# Substitutions in a minibinder against an Arthrobacter DUF6318 protein

A lone tryptophan sits among the helices, strands and loops that form the site studied here, on a DUF6318 domain-containing protein from Arthrobacter.

Target sequence: MQSKEGLEAFARYWYDLINYGFETGDVDPIKAISGPECVVCDNFYRMVASGYKDEDWISGGALVVQGVSSEYVLTPEGRYQVLIQNAQEASEYYGPGVFYGTREGYPEPGVQIIEARYRADGWYAERVDTISG

Starting binder, 74 residues: DNYVGPVRPMVYFLEDVLENADPELYERVKEIARAYRSGRMSAREAARALLEVAREYSEQNGGALSLFLFRFRD

Folding the sequences together gives this model.
Amino acid sequence: MQSKEGLEAFARYWYDLINYGFETGDVDPIKAISGPECVVCDNFYRMVASGYKDEDWISGGALVVQGVSSEYVLTPEGRYQVLIQNAQEASEYYGPGVFYGTREGYPEPGVQIIEARYRADGWYAERVDTISG
Amino acid sequence: DNYVGPVRPMVYFLEDVLENADPELYERVKEIARAYRSGRMSAREAARALLEVAREYSEQNGGALSLFLFRFRD
């Protein structure tokens, strides 16, 4: 939905697809709603791929969305901004019969920003950055 | 924290990211991986060294790795 409420719902959904990537190793759903110029997105795809390489997998790493807010103002580049406050659970890395280790989570919430564009088939995350940290 | 860090996935990730982006940091990752495989570094030592490489790259590149796993703050 092309609105403030729709953008904020999209932002929550975007993090749902991030979490799906961590849980399954399948980043195709998040890629389908993220733009090719999103460097942070690309690094996420690479991290998941590295954790699922061969027969390895990841457990945990969930991003917990605590708040979403947008002023719904169009930038000169044709994007809308939405702010997300979230925290991240610890993640564990495994292979067949092996535990490789734990990556600490970030229980202290941080703030991220998505710059999104509405296209004919819905919202797309074109840029994601971490604000302060 | 008694966890052994995730050396193998970190090496895969950092080699992929750095190969064409930062040759100096790429070589440091390769050195750490060699030391780990040869037993000159423990898993814990290697994981911390790899995290330092990730931090340096991210800070030099506007927090490029700050999402999800690499929130670098004091």
């Amino acid at each position: 939905m092309q609105s403030k409420e729709g953008l904020e719902a999209f932002a929550r959904y975007w993090y749902d697809l991030i979490n799906y990537g961590f849980e399954t190793g399948d980043v195709d759903p998040i890629k389908a709603i993220s733009g090719p110029e999103c460097v942070v997105c690309d690094n996420f795809y690479r991290m998941v791929a590295s954790g699922y390489k061969d027969e390895d997998w990841i457990s945990g790493g969930a991003l917990v969305v605590q708040g979403v807010s947008s002023e719904y103002v169009l930038t000169p580049e044709g994007r809308y901004q939405v702010l997300i406050q979230n925290a991240q659970e610890a993640s564990e890395y495994y292979g067949p019969g092996v535990f490789y280790g734990t990556r600490e989570g970030y229980p202290e919430p941080g703030v991220q920003i998505i710059e999104a564009r509405y296209r004919a088939d819905g919202w797309y995350a074109e840029r994601v950055d971490t604000i302060s940290g | 924290d008694n966890y052994v860090g995730p050396v193998r996935p970190m090496v895969y990730f950092l080699e992929d990211v750095l190969e064409n982006a930062d040759p100096e940091l790429y070589e440091r990752v390769k050195e750490i991986a060699r030391a780990y495989r040869s037993g000159r570094m423990s898993a814990r030592e290697a994981a911390r060294a790899l995290l330092e490489v990730a931090r340096e790259y991210s800070e030099q590149n506007g927090g490029a790795l700050s999402l999800f796993l690499f929130r670098f703050r004091d």

All structures and binding changes here are computed predictions, not experimental observations. Each variant alters the binder and is compared with the parent, the best design so far. The starting binder cannot be placed reliably on the target, so its contacts are unknown.

## Leu65 to Val

Q: What follows when Leu65, in helix 4, becomes valine?

A: The substitution is predicted to weaken binding. The pose stays uncertain, so no contact explains the loss.

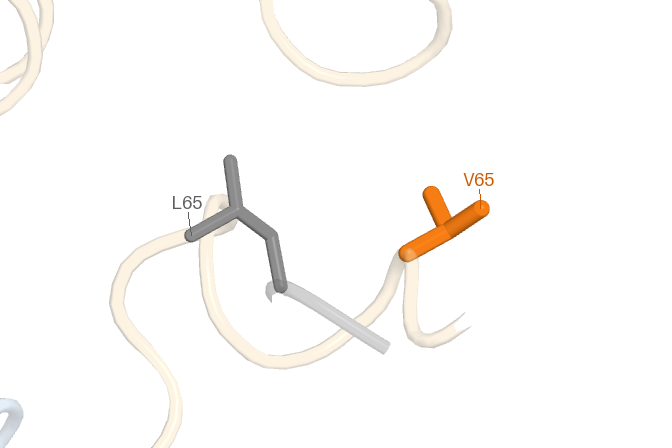
Leu65 to Val, with no target residue near enough to draw; close-ups show old side chains gray, new ones orange and target residues blue. The close-ups each come from a single predicted structure, whose polar contacts are dashed; only those that persist from model to model count as bonds in the text.

## Leu65 to Tyr, Arg71 to Gln

Q: Does helix 4 benefit from tyrosine at 65 and uncharged glutamine at 71?

A: Weaker binding is predicted, again without a dependable pose. Neither substitution can be blamed individually.

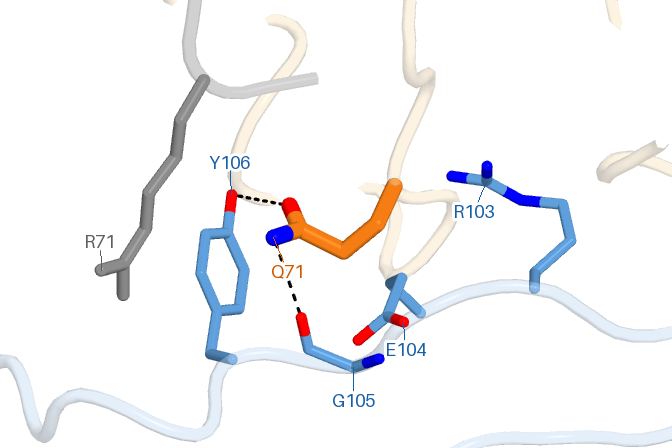
Arg71 to Gln, with target Arg103 and Tyr106.

## Ala64 to Tyr, Leu69 to Ile

Q: How does helix 4 respond to a ring at 64 and an isomer of leucine at 69?

A: Together they are predicted to weaken binding. The placement remains unresolved.

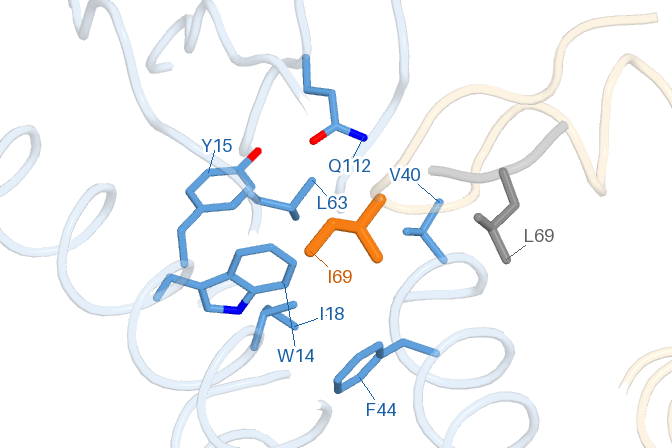
Leu69 to Ile, with target Trp14, Ile18 and Phe44.

## Val7 to Phe, Val17 to Tyr, Ser66 to Gln

Q: What if both these helix 1 valines become aromatic and Ser66 in helix 4 grows longer?

A: Predicted binding weakens, and the larger side chains bring no trustworthy pose.

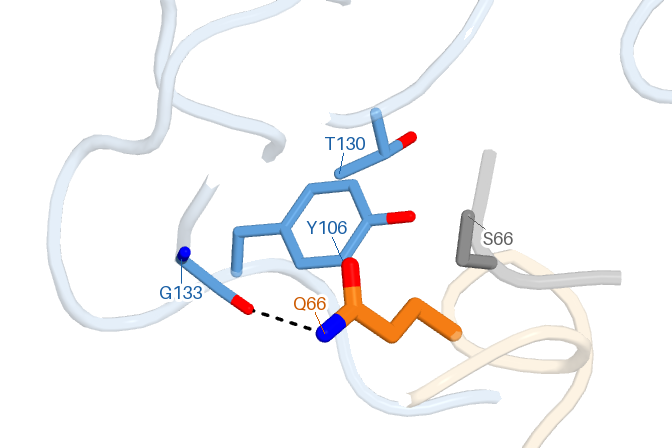
Ser66 to Gln, with target Tyr106, Thr130 and Gly133.

## Phe13 to Thr, Leu69 to Phe, Phe70 to Ile

Q: What happens when helix 1 loses a ring and helix 4 has one moved from 70 to 69?

A: This combination is expected to weaken binding. No reliable contacts are available to say why.

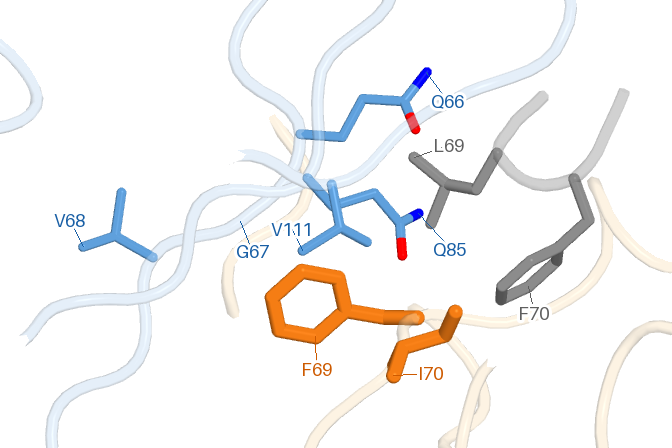
Leu69 to Phe and Phe70 to Ile, with target Val68, Gln85 and Val111.

## Phe13 to Val, Arg71 to Gln, Arg73 to Trp

Q: How does a smaller residue in helix 1 combine with removing two positive charges near the binder's C-terminus?

A: The prediction is weaker binding, with the binder's position still in doubt.

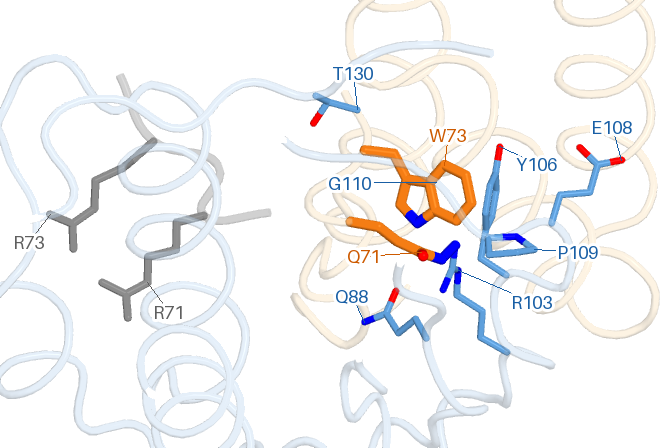
Arg73 to Trp and Arg71 to Gln, with target Gln88, Arg103 and Tyr106.

## Val4 to Ser, Pro6 to Leu, Pro9 to Tyr

Q: Does helix 1 gain from serine at 4 and the replacement of both prolines?

A: These substitutions are predicted to weaken binding. Proline often disrupts helices, but this way of removing it yields no settled pose.

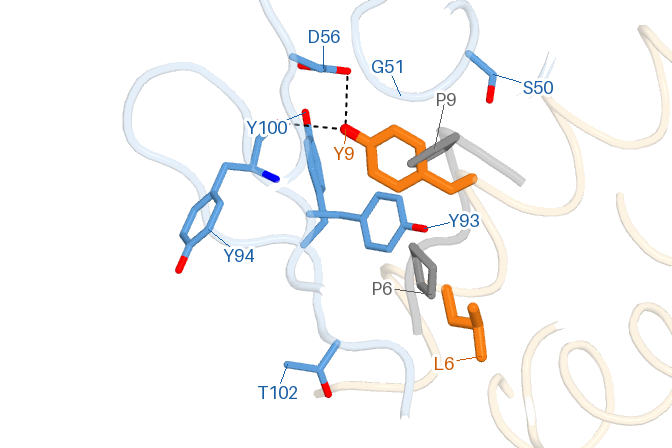
Pro9 to Tyr and Pro6 to Leu, with target Ser50, Tyr93 and Tyr100.

## Phe13 to Val

Q: What does shrinking Phe13 in helix 1 do on its own?

A: It weakens predicted binding. The ring may offer useful surface, though the uncertain pose cannot confirm that.

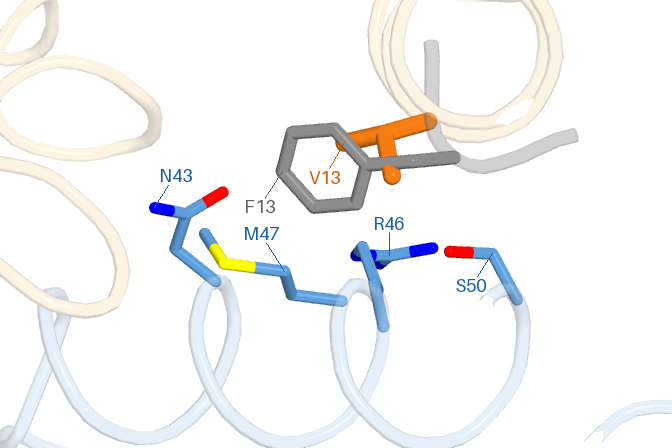
Phe13 to Val, with target Asn43, Arg46, Met47 and Ser50.

## Pro9 to Phe, Arg71 to Met, Phe72 to Tyr

Q: What comes of a ring at 9 in helix 1, methionine at 71 in helix 4 and an added hydroxyl at 72 in the following loop?

A: The trio is predicted to strengthen binding greatly, and this variant becomes the parent.

A credible pose now appears. Phe9 rests against the target's Met47, Ser50, Gly51 and Tyr93. Met71 nestles among target Phe22, Met47, Leu63 and Gln88, while its backbone hydrogen-bonds to Arg103. Tyr72 lies against target Tyr93 and Arg103 and hydrogen-bonds to Tyr93.

Flexible, nonpolar methionine plausibly suits this largely greasy patch better than charged arginine. No substitution can take sole credit, and the earlier variant containing Tyr9 suggests that a ring at 9 does not guarantee a gain.

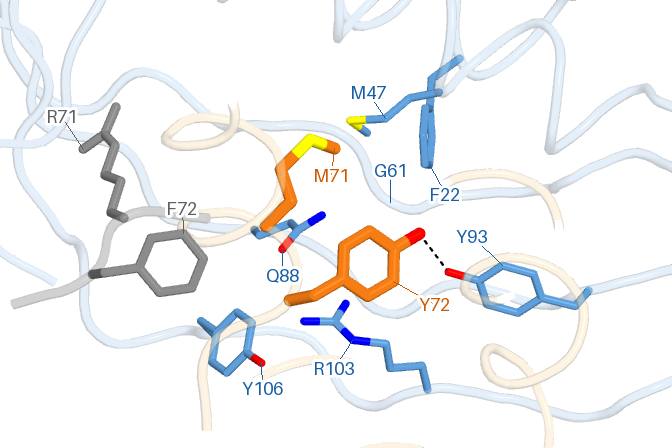
Arg71 to Met and Phe72 to Tyr, with target Phe22, Met47, Tyr93 and Arg103.

## Ala64 to Leu, Arg73 to Val

Q: The backbone of Ala64 hydrogen-bonds to target Asn43. Arg73, in the terminal loop, touches target Tyr106 and Gly133 and hydrogen-bonds to Tyr106 and the Glu108 backbone. How do nonpolar replacements fare?

A: Predicted binding weakens sharply. The binder shifts, and Val73 makes no lasting contact. Leu64 lies against target Asn43 and Met47 and takes a backbone hydrogen bond to Thr130, while binder Ser66 loses its own. Losing arginine's reach, crowding at 64, or both may be responsible.

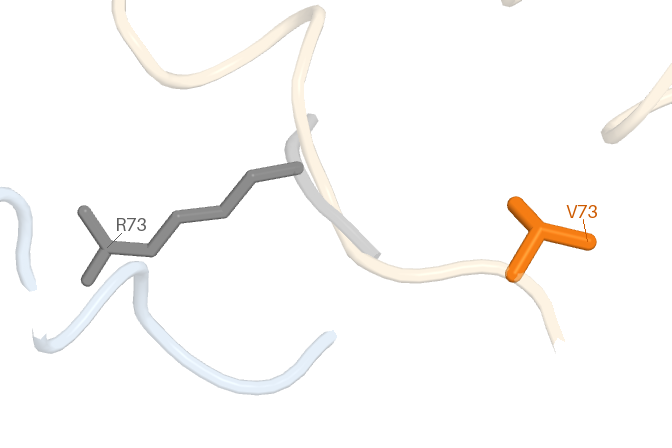
Arg73 to Val, with no target residue near enough to draw.

## Arg8 to Phe, Phe70 to Ile, Met71 to Tyr

Q: Arg8 in helix 1 forms a salt bridge with target Asp56 and hydrogen-bonds to Tyr100. Phe70 contacts target Leu63, Asn86, Gly110, Gln112 and Thr130, while Met71 occupies the patch around Phe22. What does changing all three do?

A: It is predicted to weaken binding substantially. Phe8 finds no stable partner, and Ile70 only grazes the target. Tyr71 keeps the nonpolar contacts and adds target Phe44, but loses Gln88 and the backbone bond to Arg103. The missing salt bridge and looser fit at 70 are plausible causes, though they cannot be separated here.

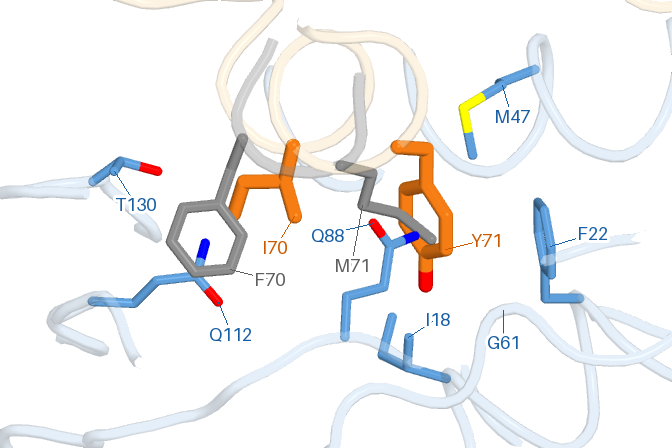
Met71 to Tyr and Phe70 to Ile, with target Phe22, Met47, Gln88 and Gln112.

## Tyr3 to Asn, Pro6 to Val

Q: In helix 1, Tyr3 has no consistent partner and Pro6 rests on target Tyr93 and Arg103. What do asparagine and valine bring?

A: Stronger binding is predicted, and both substitutions pass into the new parent. Val6 keeps proline's partners and Asn3 just brushes target Thr102. Binder Asn2 and Phe13 actually lose contact with target Glu104 and Asn43, respectively. The contacts do not explain the gain; replacing proline may ease the helix backbone.

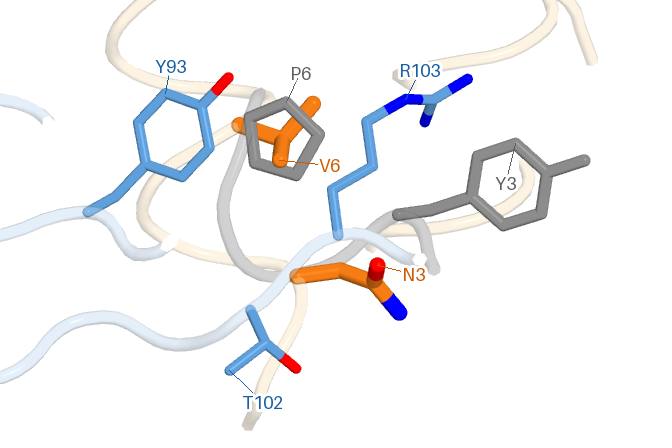
Pro6 to Val and Tyr3 to Asn, with target Tyr93, Thr102 and Arg103.

## Ala35 to Arg, Ala47 to Val

Q: Binder Ala35 in helix 2 and Ala47 in helix 3 make no regular target contact. Does enlarging them matter?

A: Predicted binding is essentially unchanged, so the parent stays. Arg35 remains unengaged and Val47 merely skims target Arg103, probably too lightly to matter.

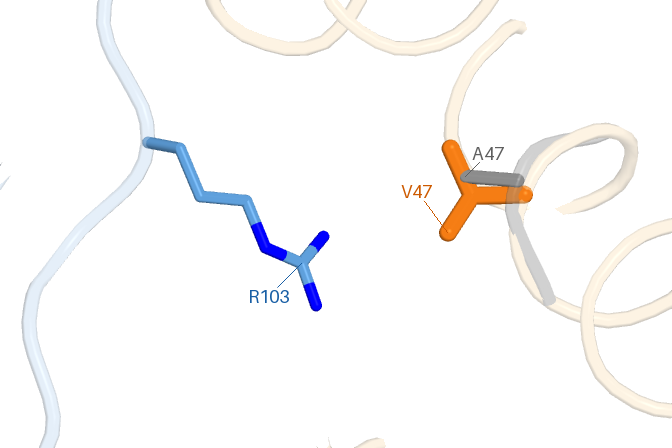
Binder Ala47 to Val, with target Arg103.

## Pro23 to Ala, Leu25 to Ala

Q: Neither of these helix 2 residues holds on to the target. What happens with alanine at both?

A: The pair is predicted to weaken binding. Neither alanine engages the target, although binder Arg8 gains packing against target Asp56. An effect on the binder's own fold is possible, since the contacts offer no explanation.

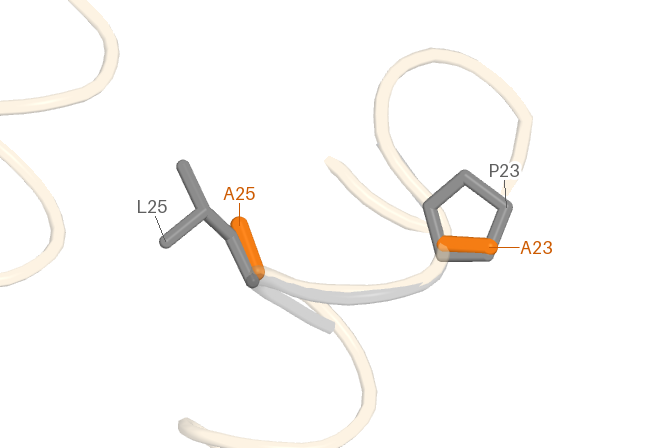
Pro23 to Ala and Leu25 to Ala, with no target residue near enough to draw.

## Ala43 to Gly

Q: Binder Ala43, in helix 3, has no persistent target contact. What does removing its methyl group do?

A: This is predicted to strengthen binding, and Gly43 is carried forward. It makes no lasting contact either, but binder Asn2 gains hydrogen bonds to target Thr102. Binder Arg8 now packs against target Asp56 while losing its hydrogen bond to Tyr100. The benefit seems indirect, perhaps a small adjustment in how the helices sit.

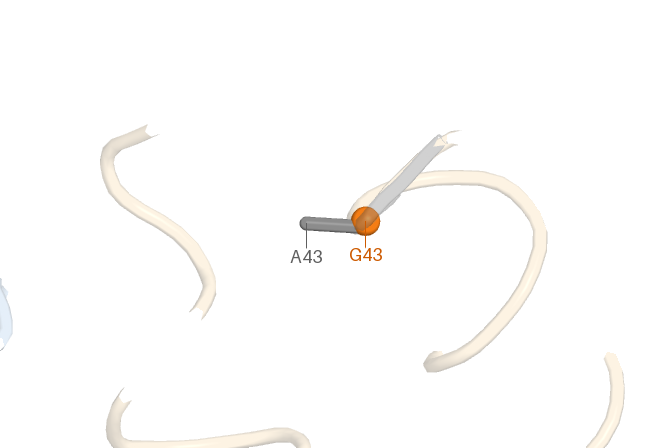
Binder Ala43 to Gly, with no target residue near enough to draw.

## Arg8 to Thr, Leu67 to His

Q: Arg8 lies against target Tyr100 and pairs with Asp56, while Leu67 in helix 4 touches target Phe44. How do neutral polar side chains perform there?

A: Much weaker binding is predicted, and the pose becomes unreliable. Threonine cannot form the salt bridge, and histidine may suit a nonpolar neighbor poorly. Either could contribute.

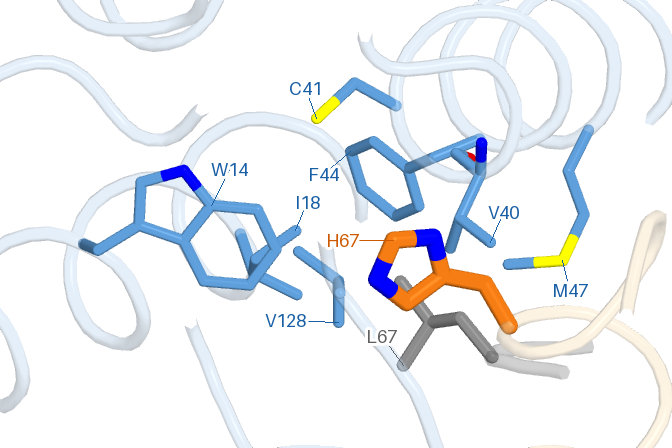
Leu67 to His, with target Trp14, Val40 and Phe44.

## Arg8 to Phe

Q: Arg8 contacts both target Asp56 and Tyr100. What happens when phenylalanine there is the only change?

A: The substitution is predicted to weaken binding severely, leaving no dependable pose. A ring could in principle stack with tyrosine but cannot pair with aspartate. The charge therefore probably matters, consistent with the losses in both other variants lacking Arg8.

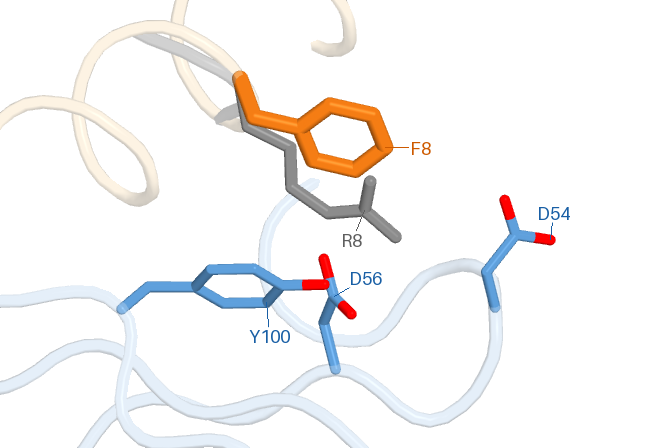
Arg8 to Phe, with target Asp54, Asp56 and Tyr100.

## What the target wants

The best design combines Tyr3 to Asn, Pro6 to Val, Pro9 to Phe, Ala43 to Gly, Arg71 to Met and Phe72 to Tyr. It has a confidently modelled interface and is predicted to bind far more strongly than the start.

Final binder: DNNVGVVRFMVYFLEDVLENADPELYERVKEIARAYRSGRMSGREAARALLEVAREYSEQNGGALSLFLFMYRD

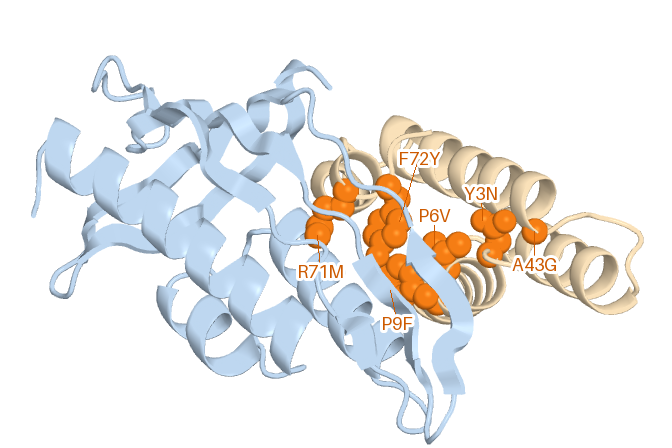
The final complex, with the target pale blue, the binder pale orange and side chains that differ from the start as orange spheres.

The predictions favor an interface carried by helix 1, helix 4 and the terminal loop. In helix 1, they favor arginine at 8 facing target Asp56, the best-isolated preference, and phenylalanines at 9 and 13 against target Met47. Binder Tyr12 hydrogen-bonds to target Asp54 and binder Asp16 pairs with target Arg46, though neither was varied.

At the other end, the favored design places nonpolar Leu67, Phe68, Phe70 and Met71 across target Phe44, Met47, Leu63 and Phe22. Tyr72 supplies a ring and hydrogen bond for target Tyr93, and Arg73 reaches target Tyr106. The evidence for these comes from grouped substitutions or from contacts alone.

The predictions argue against removing the charge at 8 or shrinking Phe13 or Leu65 to valine. More tentatively, they disfavor bulk at 64, histidine at 67, isoleucine at 70, tyrosine at 71 and valine at 73.